A minibinder against a bacterial winged helix-turn-helix transcriptional regulator

Target sequence: MIRPETRELVNRAVRQCLAVRLRLLNRVLSGLYDDALRSLGLRVGQFNLLMGVGAMGPVRPGALAEVLHMDKSTMSRDIDRMCKQGWIASSPAEGARGLALTLTPAGENLLARAMPAWELAQAQAAAQLGPDAVVAVHAAAAGCGFPPSR

Starting binder sequence: SPKTPEEIKEEAAKLFEKVLKEAKKSPKPSKVWKKAQKAFNKALKEIESLKSEGVSPEEVQEAKVELAREFARIANEFVEFLPEFRERERRRRR

Here is the predicted structure of the unmutated complex.
């Protein structure tokens, strides 16, 4: 049994914690995208990487991680798996250290096939959030530098 | 007789448009717009249920994607409207 003053403190924290709310929203929304993409063998994180490599490629992994605000080790593991699947190619960067990422023809085909499923998930996410939240999410992401202005 | 996937999509799309017009005229646009969100979710469920009535999974999926495209188009119009409405509300209250 916990003390009443501790219960009050916990209740206040639950009402106010932004991290809990953002983690909940991320899991609920990611579920919508994962469900829509399941028949293609693709998760939303991998789809996001396909889009990022498609938009920015040839791109160094570090530059991609910075744009997506991703942990580099987590992204590296996902990229390695996607390379093994034949969706992303990794090659030495011209005139620089390290590797550059590009989509393979199979990766491009997968991205094109995934777009209708992604559109369904987008609509479901918008309906889940409601329009005020959609506006707020776009504004907050812009304040964090996404999408990149360059 | 049961509605076709196309009939469900078309009826929902008409409702999305009607609700958009109503919401733009309302003092509480987001509250009115919730009708469109509910209509979208209802239409998705209705299309999905047609699998048990013999409609192919491919036809069901295509109809859901088409419905989503219609909802997204109209919802984007509403999302773009909201900042303008809120700016007008701020000016009126000064």
């Amino acid at each position: 049994m916990i003390r009443p003053e501790t219960r009050e403190l916990v209740n206040r924290a639950v009402r106010q914690c932004l991290a809990v709310r953002l983690r909940l929203l991320n899991r609920v929304l990611s579920g919508l995208y994962d469900d829509a993409l399941r028949s293609l063998g693709l998760r939303v994180g991998q789809f996001n990487l396909l889009m990022g490599v498609g938009a920015m490629g040839p791109v160094r992994p570090g530059a991609l991680a910075e744009v997506l605000h991703m942990d580099k080790s987590t992204m590296s593991r996902d990229i390695d798996r996607m390379c093994k699947q034949g969706w992303i190619a990794s090659s030495p960067a011209e005139g620089a250290r390290g590797l550059a990422l590009t989509l393979t023809p199979a990766g491009e085909n997968l991205l094109a096939r995934a777009m209708p499923a992604w559109e369904l998930a987008q609509a479901q996410a918008a309906a889940q959030l409601g329009p005020d939240a959609v506006v707020a999410v776009h504004a907050a992401a812009a304040g964090c530098g996404f999408p990149p202005s360059r | 007789s049961p509605k076709t996937p196309e009939e469900i999509k078309e009826e929902a799309a008409k409702l999305f448009e009607k609700v958009l017009k109503e919401a733009k005229k309302s003092p509480k646009p987001s509250k009115v717009w919730k009708k469109a969100q509910k209509a979208f979710n209802k239409a998705l469920k209705e299309i999905e249920s047609l699998k048990s009535e013999g409609v192919s999974p491919e036809e069901v999926q295509e109809a859901k994607v088409e419905l989503a495209r219609e909802f997204a188009r109209i919802a984007n119009e509403f999302v773009e409207f909201l900042p303008e409405f809120r700016e007008r509300e701020r000016r009126r209250r000064r």

The site on the regulator runs from Pro116 to Val135, across two helical stretches joined by a loop containing Gly130. Much of it is small or nonpolar, including Leu120, Ala123, Ala126, Ala127, Pro131 and Val134, with the acidic Glu119 and Asp132 toward opposite ends. The binder meets it with its second and third helices. Since the binder has 94 residues, every residue numbered above 100 belongs to the target. All structures and outcomes here are computed predictions, and none rests on a binding measurement. Each mutant is compared with the parent sequence, meaning the best design up to that point.

Mutant 1. L44H with K64A gives a large predicted loss. In the parent sequence, binder Leu44 rests against target Gln124, and binder Lys64 against Leu120. Histidine is more polar than leucine, and alanine lacks the long hydrocarbon stem of lysine, so either edit may weaken the packing. The mutant cannot be placed reliably on the target, leaving its contacts unknown.

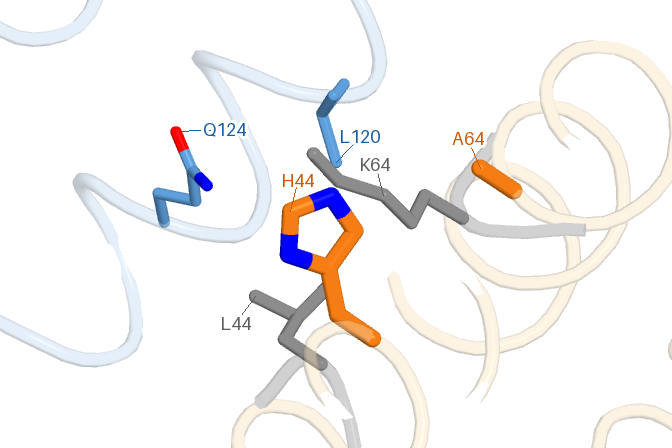
L44H and K64A beside target Leu120 and Gln124, with old side chains in gray, new ones in orange and target residues in blue. The close-ups each come from a single predicted structure, whose polar contacts are dashed; only those that persist from model to model count as bonds in the text.

Mutant 2. Pairing A68G with R86I brings a large predicted loss. Binder Ala68 normally touches Leu120, while Arg86 forms a salt bridge with target Asp132. No dependable complex emerges, but glycine would remove a packing methyl group and could loosen the third helix, and isoleucine cannot pair with a charge.

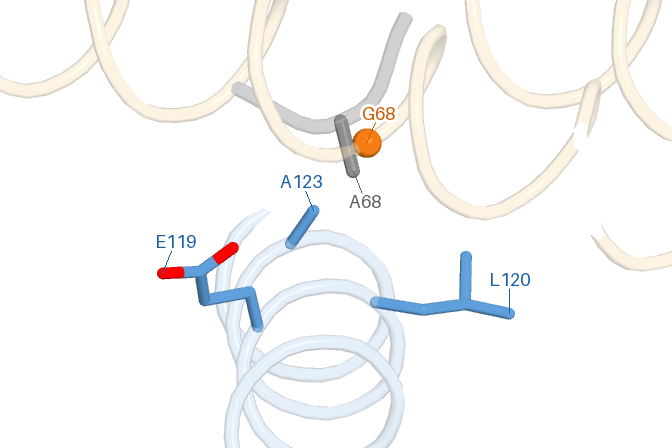
A68G near target Glu119, Leu120 and Ala123.

Mutant 3. F71G and F78I lead to a large predicted loss. In the parent sequence, Phe71 covers target Ala123 and Ala127, and Phe78 meets Pro131. Broad rings suit such compact nonpolar residues, so removing both plausibly strips away useful surface, although the mutant's position is too uncertain to show this.

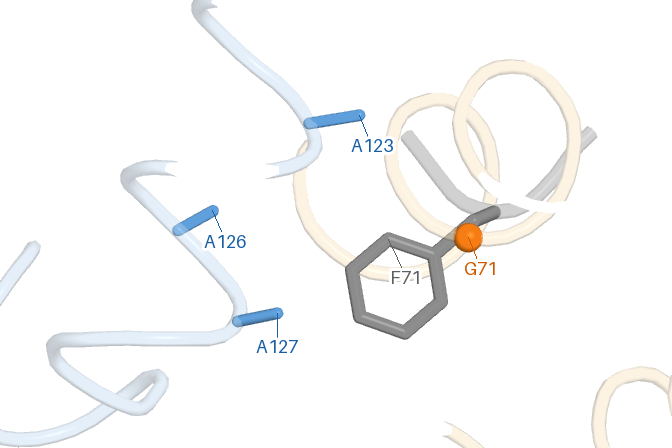
F71G with target Ala123, Ala126 and Ala127.

Mutant 4. For F40L with F78N, the predicted loss is large. Binder Phe40 spans target Ala123, Gln124 and Ala127 from the second helix. Leucine offers less surface there, and asparagine replaces the ring beside Pro131 with a polar amide. Either could explain why no well-defined complex results.

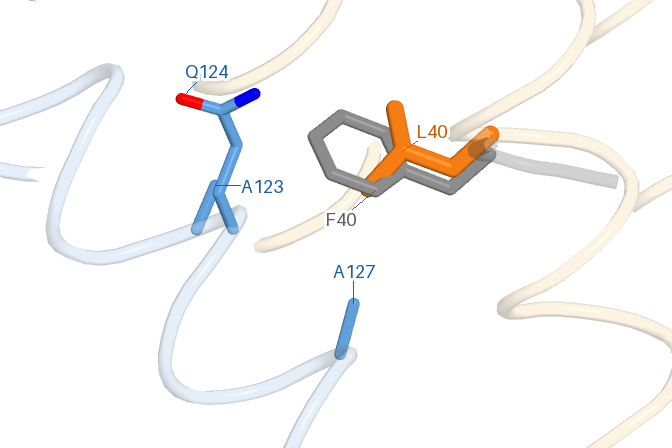
F40L facing target Ala123, Gln124 and Ala127.

Mutant 5. L44N and R86D together produce a large predicted loss, with no trustworthy placement on the target. Asparagine takes away the nonpolar side chain that lies against Gln124, and aspartate puts a negative charge where Arg86 pairs with target Asp132. Repulsion is possible, but simply losing the salt bridge would fit both this result and mutant 2.

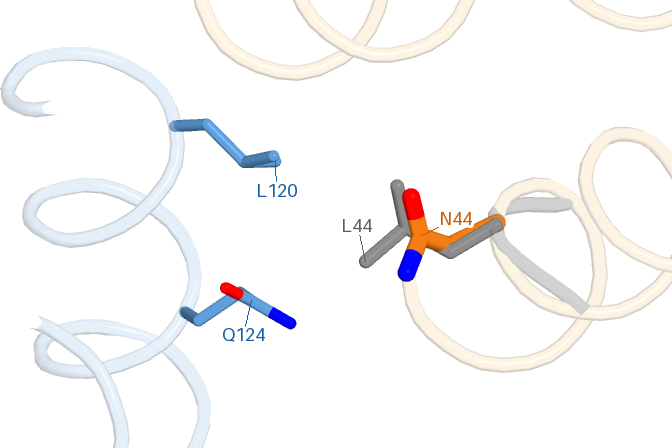
L44N laid onto the parent's pose, beside target Leu120 and Gln124.

Mutant 6. The edits V65Y and L82Y cause a large predicted loss. Binder Val65 touches Pro116 at one end of the site, and binder Leu82 touches Pro131 and Asp132 at the other. Tyrosine may be too bulky for either place, though the mutant's binding geometry is unresolved. The starting design remains the parent sequence.

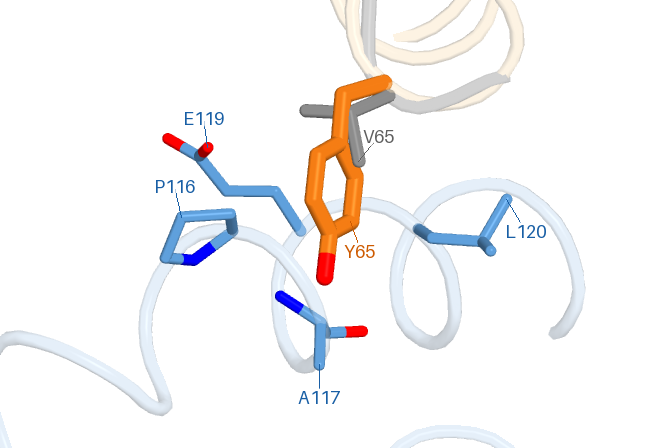
V65Y laid onto the parent's pose, near target Pro116, Ala117, Glu119 and Leu120.

Mutant 7. Q61E with A75F gives a large predicted gain. Binder residue 61 only grazes Leu120, whether as glutamine or glutamate. Ala75 has no lasting target contact, whereas Phe75 reaches Ala126, Gly130, Pro131 and Val134. The ring probably fills the space that these compact residues leave around the loop, making it the likelier source of the gain, although the edits are not tested apart. Binder Ser30 loses its hydrogen bond to Asp132. Both edits enter the parent sequence.

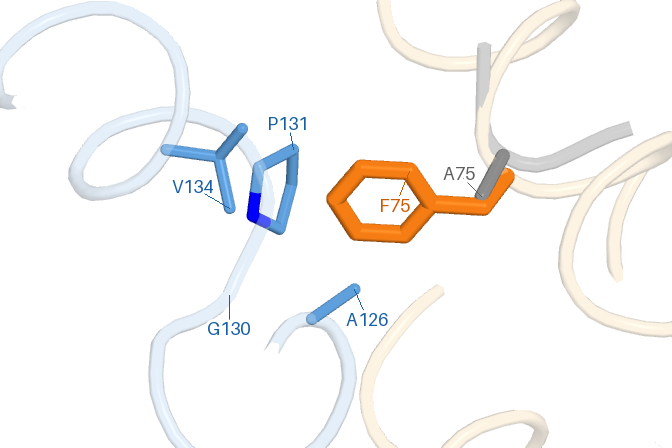
A75F among target Ala126, Gly130, Pro131 and Val134.

Mutant 8. E61P and F75L result in a predicted loss. Binder Leu75 keeps the contact with Pro131 but gives up Ala126, Gly130 and Val134, suggesting that it cannot cover what the ring does. Pro61 loses the faint touch on target Leu120 and may also strain its helix. Contacts gained by binder Ser30 with Asp132, Leu44 with Leu120 and Phe71 with Ala123 do not make up the difference, and the edits are dropped.

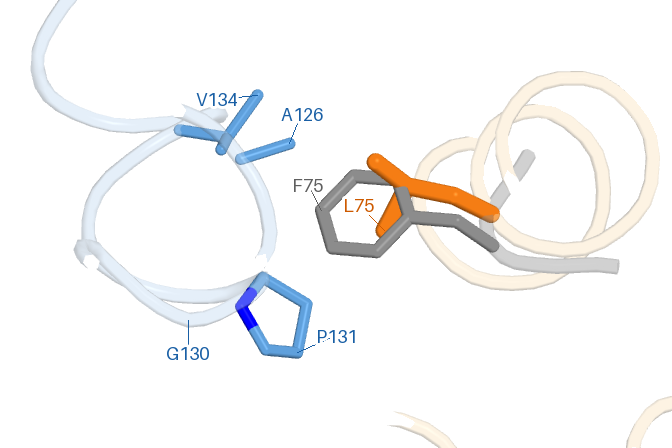
F75L with target Ala126, Gly130, Pro131 and Val134.

Mutant 9. A12N and A72N yield a predicted gain. Binder position 12, on the first helix, has no stable target contact before or after. Ala72 has none either, but Asn72 lies against target Ala123 and hydrogen-bonds to the backbone of Glu119 and Ala123. A short amide seems well suited to main chain left accessible by a small side chain, though a contribution from Asn12 cannot be excluded. Binder Ser30 also regains its bond to Asp132, and Phe71 picks up Ala123. Both edits are carried forward.

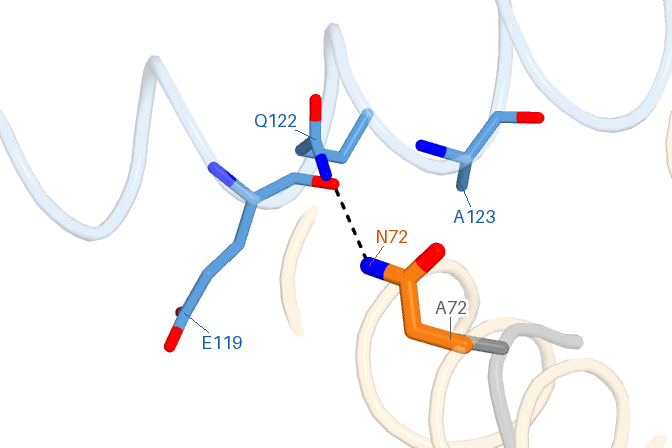
A72N beside target Glu119, Gln122 and Ala123.

Mutant 10. With A68L and R86L, a large predicted loss follows, and the complex is no longer well defined. Leucine may crowd the spot where binder Ala68 meets Leu120, and at position 86 it cannot keep the salt bridge to Asp132. Position 68 may need alanine's particular size, but both this mutant and mutant 2 also remove Arg86.

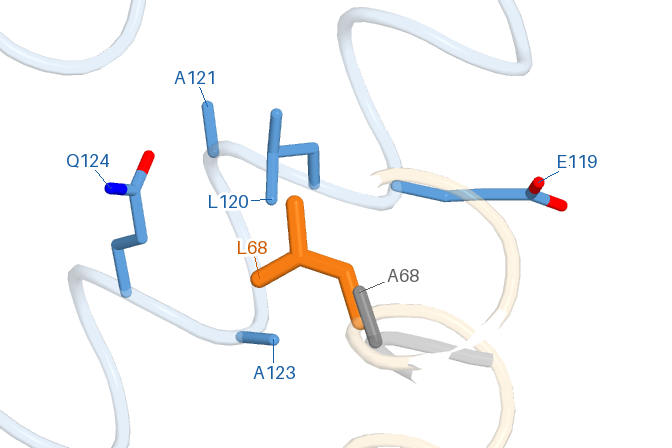
A68L laid onto the parent's pose, near target Glu119, Leu120, Ala121, Ala123 and Gln124.

Mutant 11. Combining N41M with F75L incurs a large predicted loss. Binder Met41 settles against Ala127, which Asn41 only brushes, but Leu75 retains just Ala126 of the ring's partners. Binder Arg69 loses its salt bridge to Glu119, and Val79 trades target Pro131 for Val135. Leu44 gains contact with target Leu120, and Asn72 adds a hydrogen bond to Glu119. The thinner cover around the loop and the broken salt bridge probably outweigh these additions.

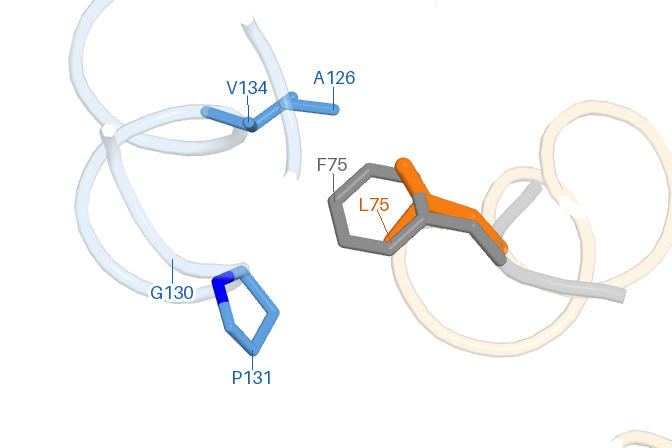
F75L near target Ala126, Gly130, Pro131 and Val134.

Mutant 12. S30L plus L82Y registers a large predicted loss. Binder Leu30 touches Pro131 and Asp132 but cannot make serine's hydrogen bond. Binder Leu82, which in the current parent sequence lies on Pro131 and Val135, becomes a tyrosine that meets only Asp132. The Arg86 salt bridge disappears, as does the contact of Lys64 with target Leu120. A likely cost is that Asp132 gains bulky neighbours while losing its polar partners.

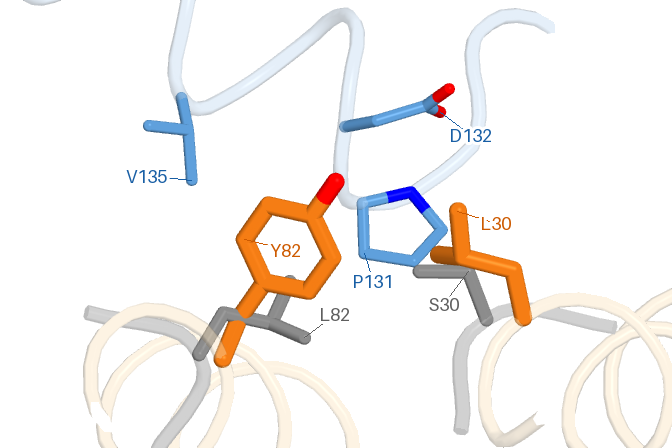
S30L and L82Y around target Pro131, Asp132 and Val135.

Mutant 13. S30T and F75I amount to a large predicted loss. Binder Thr30 preserves the hydrogen bond to Asp132 and adds packing against it and Pro131. Ile75, however, reaches only target Ala126, and binder Val79 and Leu82 both lose Pro131. This points to position 75, where isoleucine, like leucine, appears too small to replace the ring.

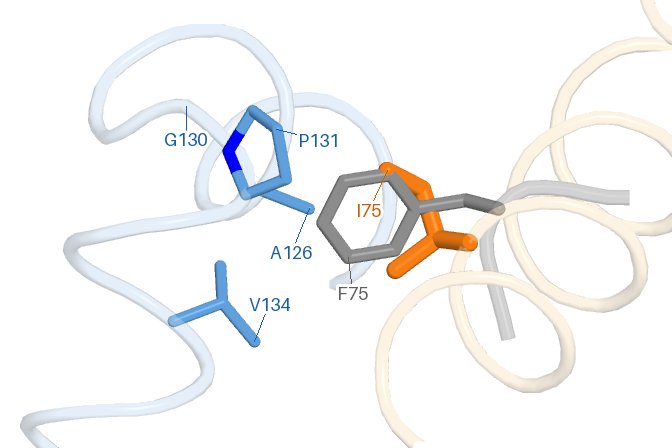
F75I with target Ala126, Gly130, Pro131 and Val134.

Mutant 14. When Q37E accompanies F75W, the predicted loss is large. Binder Gln37 hydrogen-bonds to the backbone of Ala127, whereas glutamate, whose charged side chain has no hydrogen to donate, merely rests against that residue. Trp75 keeps target Ala126, Pro131 and Val134 but misses Gly130, and binder Lys64 parts from Leu120. The missing bond, a poorer fit of the larger ring, or both may be responsible.

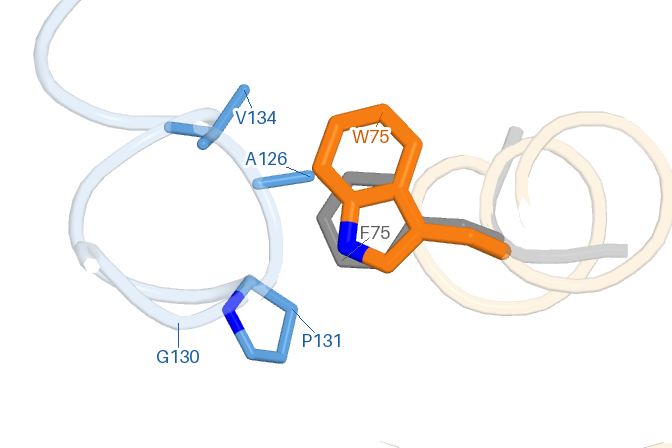
F75W among target Ala126, Gly130, Pro131 and Val134.

Mutant 15. A68P with F78A shows a large predicted loss. Proline in place of binder Ala68, opposite Leu120, is likely to distort the third helix, while alanine at 78 removes the ring that meets Pro131. With no reliable arrangement of the two chains, both explanations remain inferences.

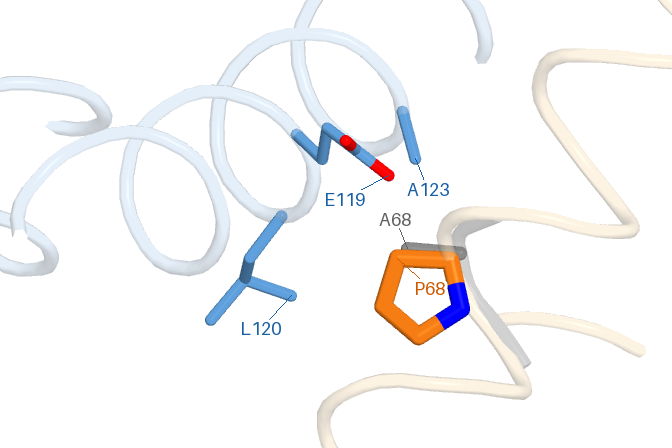
A68P laid onto the parent's pose, beside target Glu119, Leu120 and Ala123.

Mutant 16. N41M and R86I return a large predicted loss. Binder Met41 again lies against Ala127, while Ile86 forfeits the salt bridge to Asp132 and finds no lasting contact instead. The lost charge pair fits every replacement of Arg86 tried. Methionine may share the blame, however, since it also appears in mutant 11.

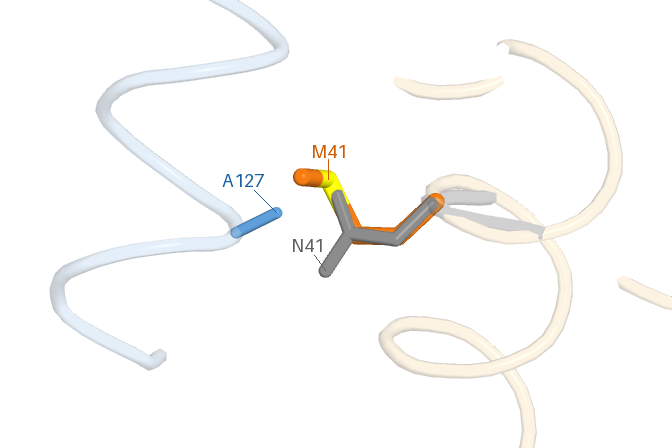
N41M next to target Ala127.

The best design overall is mutant 9, which carries Q61E, A75F, A12N and A72N. It shows a large predicted gain over the start, and its interface is modelled with confidence.

Final binder sequence: SPKTPEEIKEENAKLFEKVLKEAKKSPKPSKVWKKAQKAFNKALKEIESLKSEGVSPEEVEEAKVELAREFNRIFNEFVEFLPEFRERERRRRR

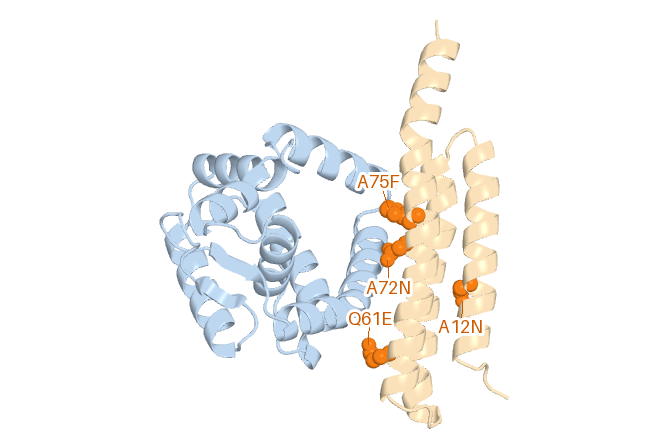
The whole final complex, with the target in pale blue, the binder in pale orange and the side chains that differ from the start as orange spheres.

The predictions favor a binder that covers this target's small nonpolar residues with aromatic rings. Phenylalanine at binder position 75 spans Ala126, Gly130, Pro131 and Val134 more fully than leucine, isoleucine or tryptophan. Binder Phe40 and Phe71 cover Ala123 and Ala127, while Trp33, Phe78, Val79 and Leu82 surround target Pro131. Toward the other end, the favored design keeps Leu44 against target Gln124, Val65 against Pro116, and Lys64 and a small Ala68 against Leu120.

The predictions also favor polar partners around this packing. Amides at binder positions 37 and 72 bond to the target's backbone, Arg69 pairs with Glu119, and Arg86 and a small hydroxyl side chain at 30 engage Asp132. They disfavor shrinking the interface rings, putting glycine or proline in the third helix, placing polar residues at 44 or tyrosine at 65 and 82, and trading a hydrogen bond or salt bridge for nonpolar bulk. Because every mutant carries two edits, each of these single-position preferences is an inference.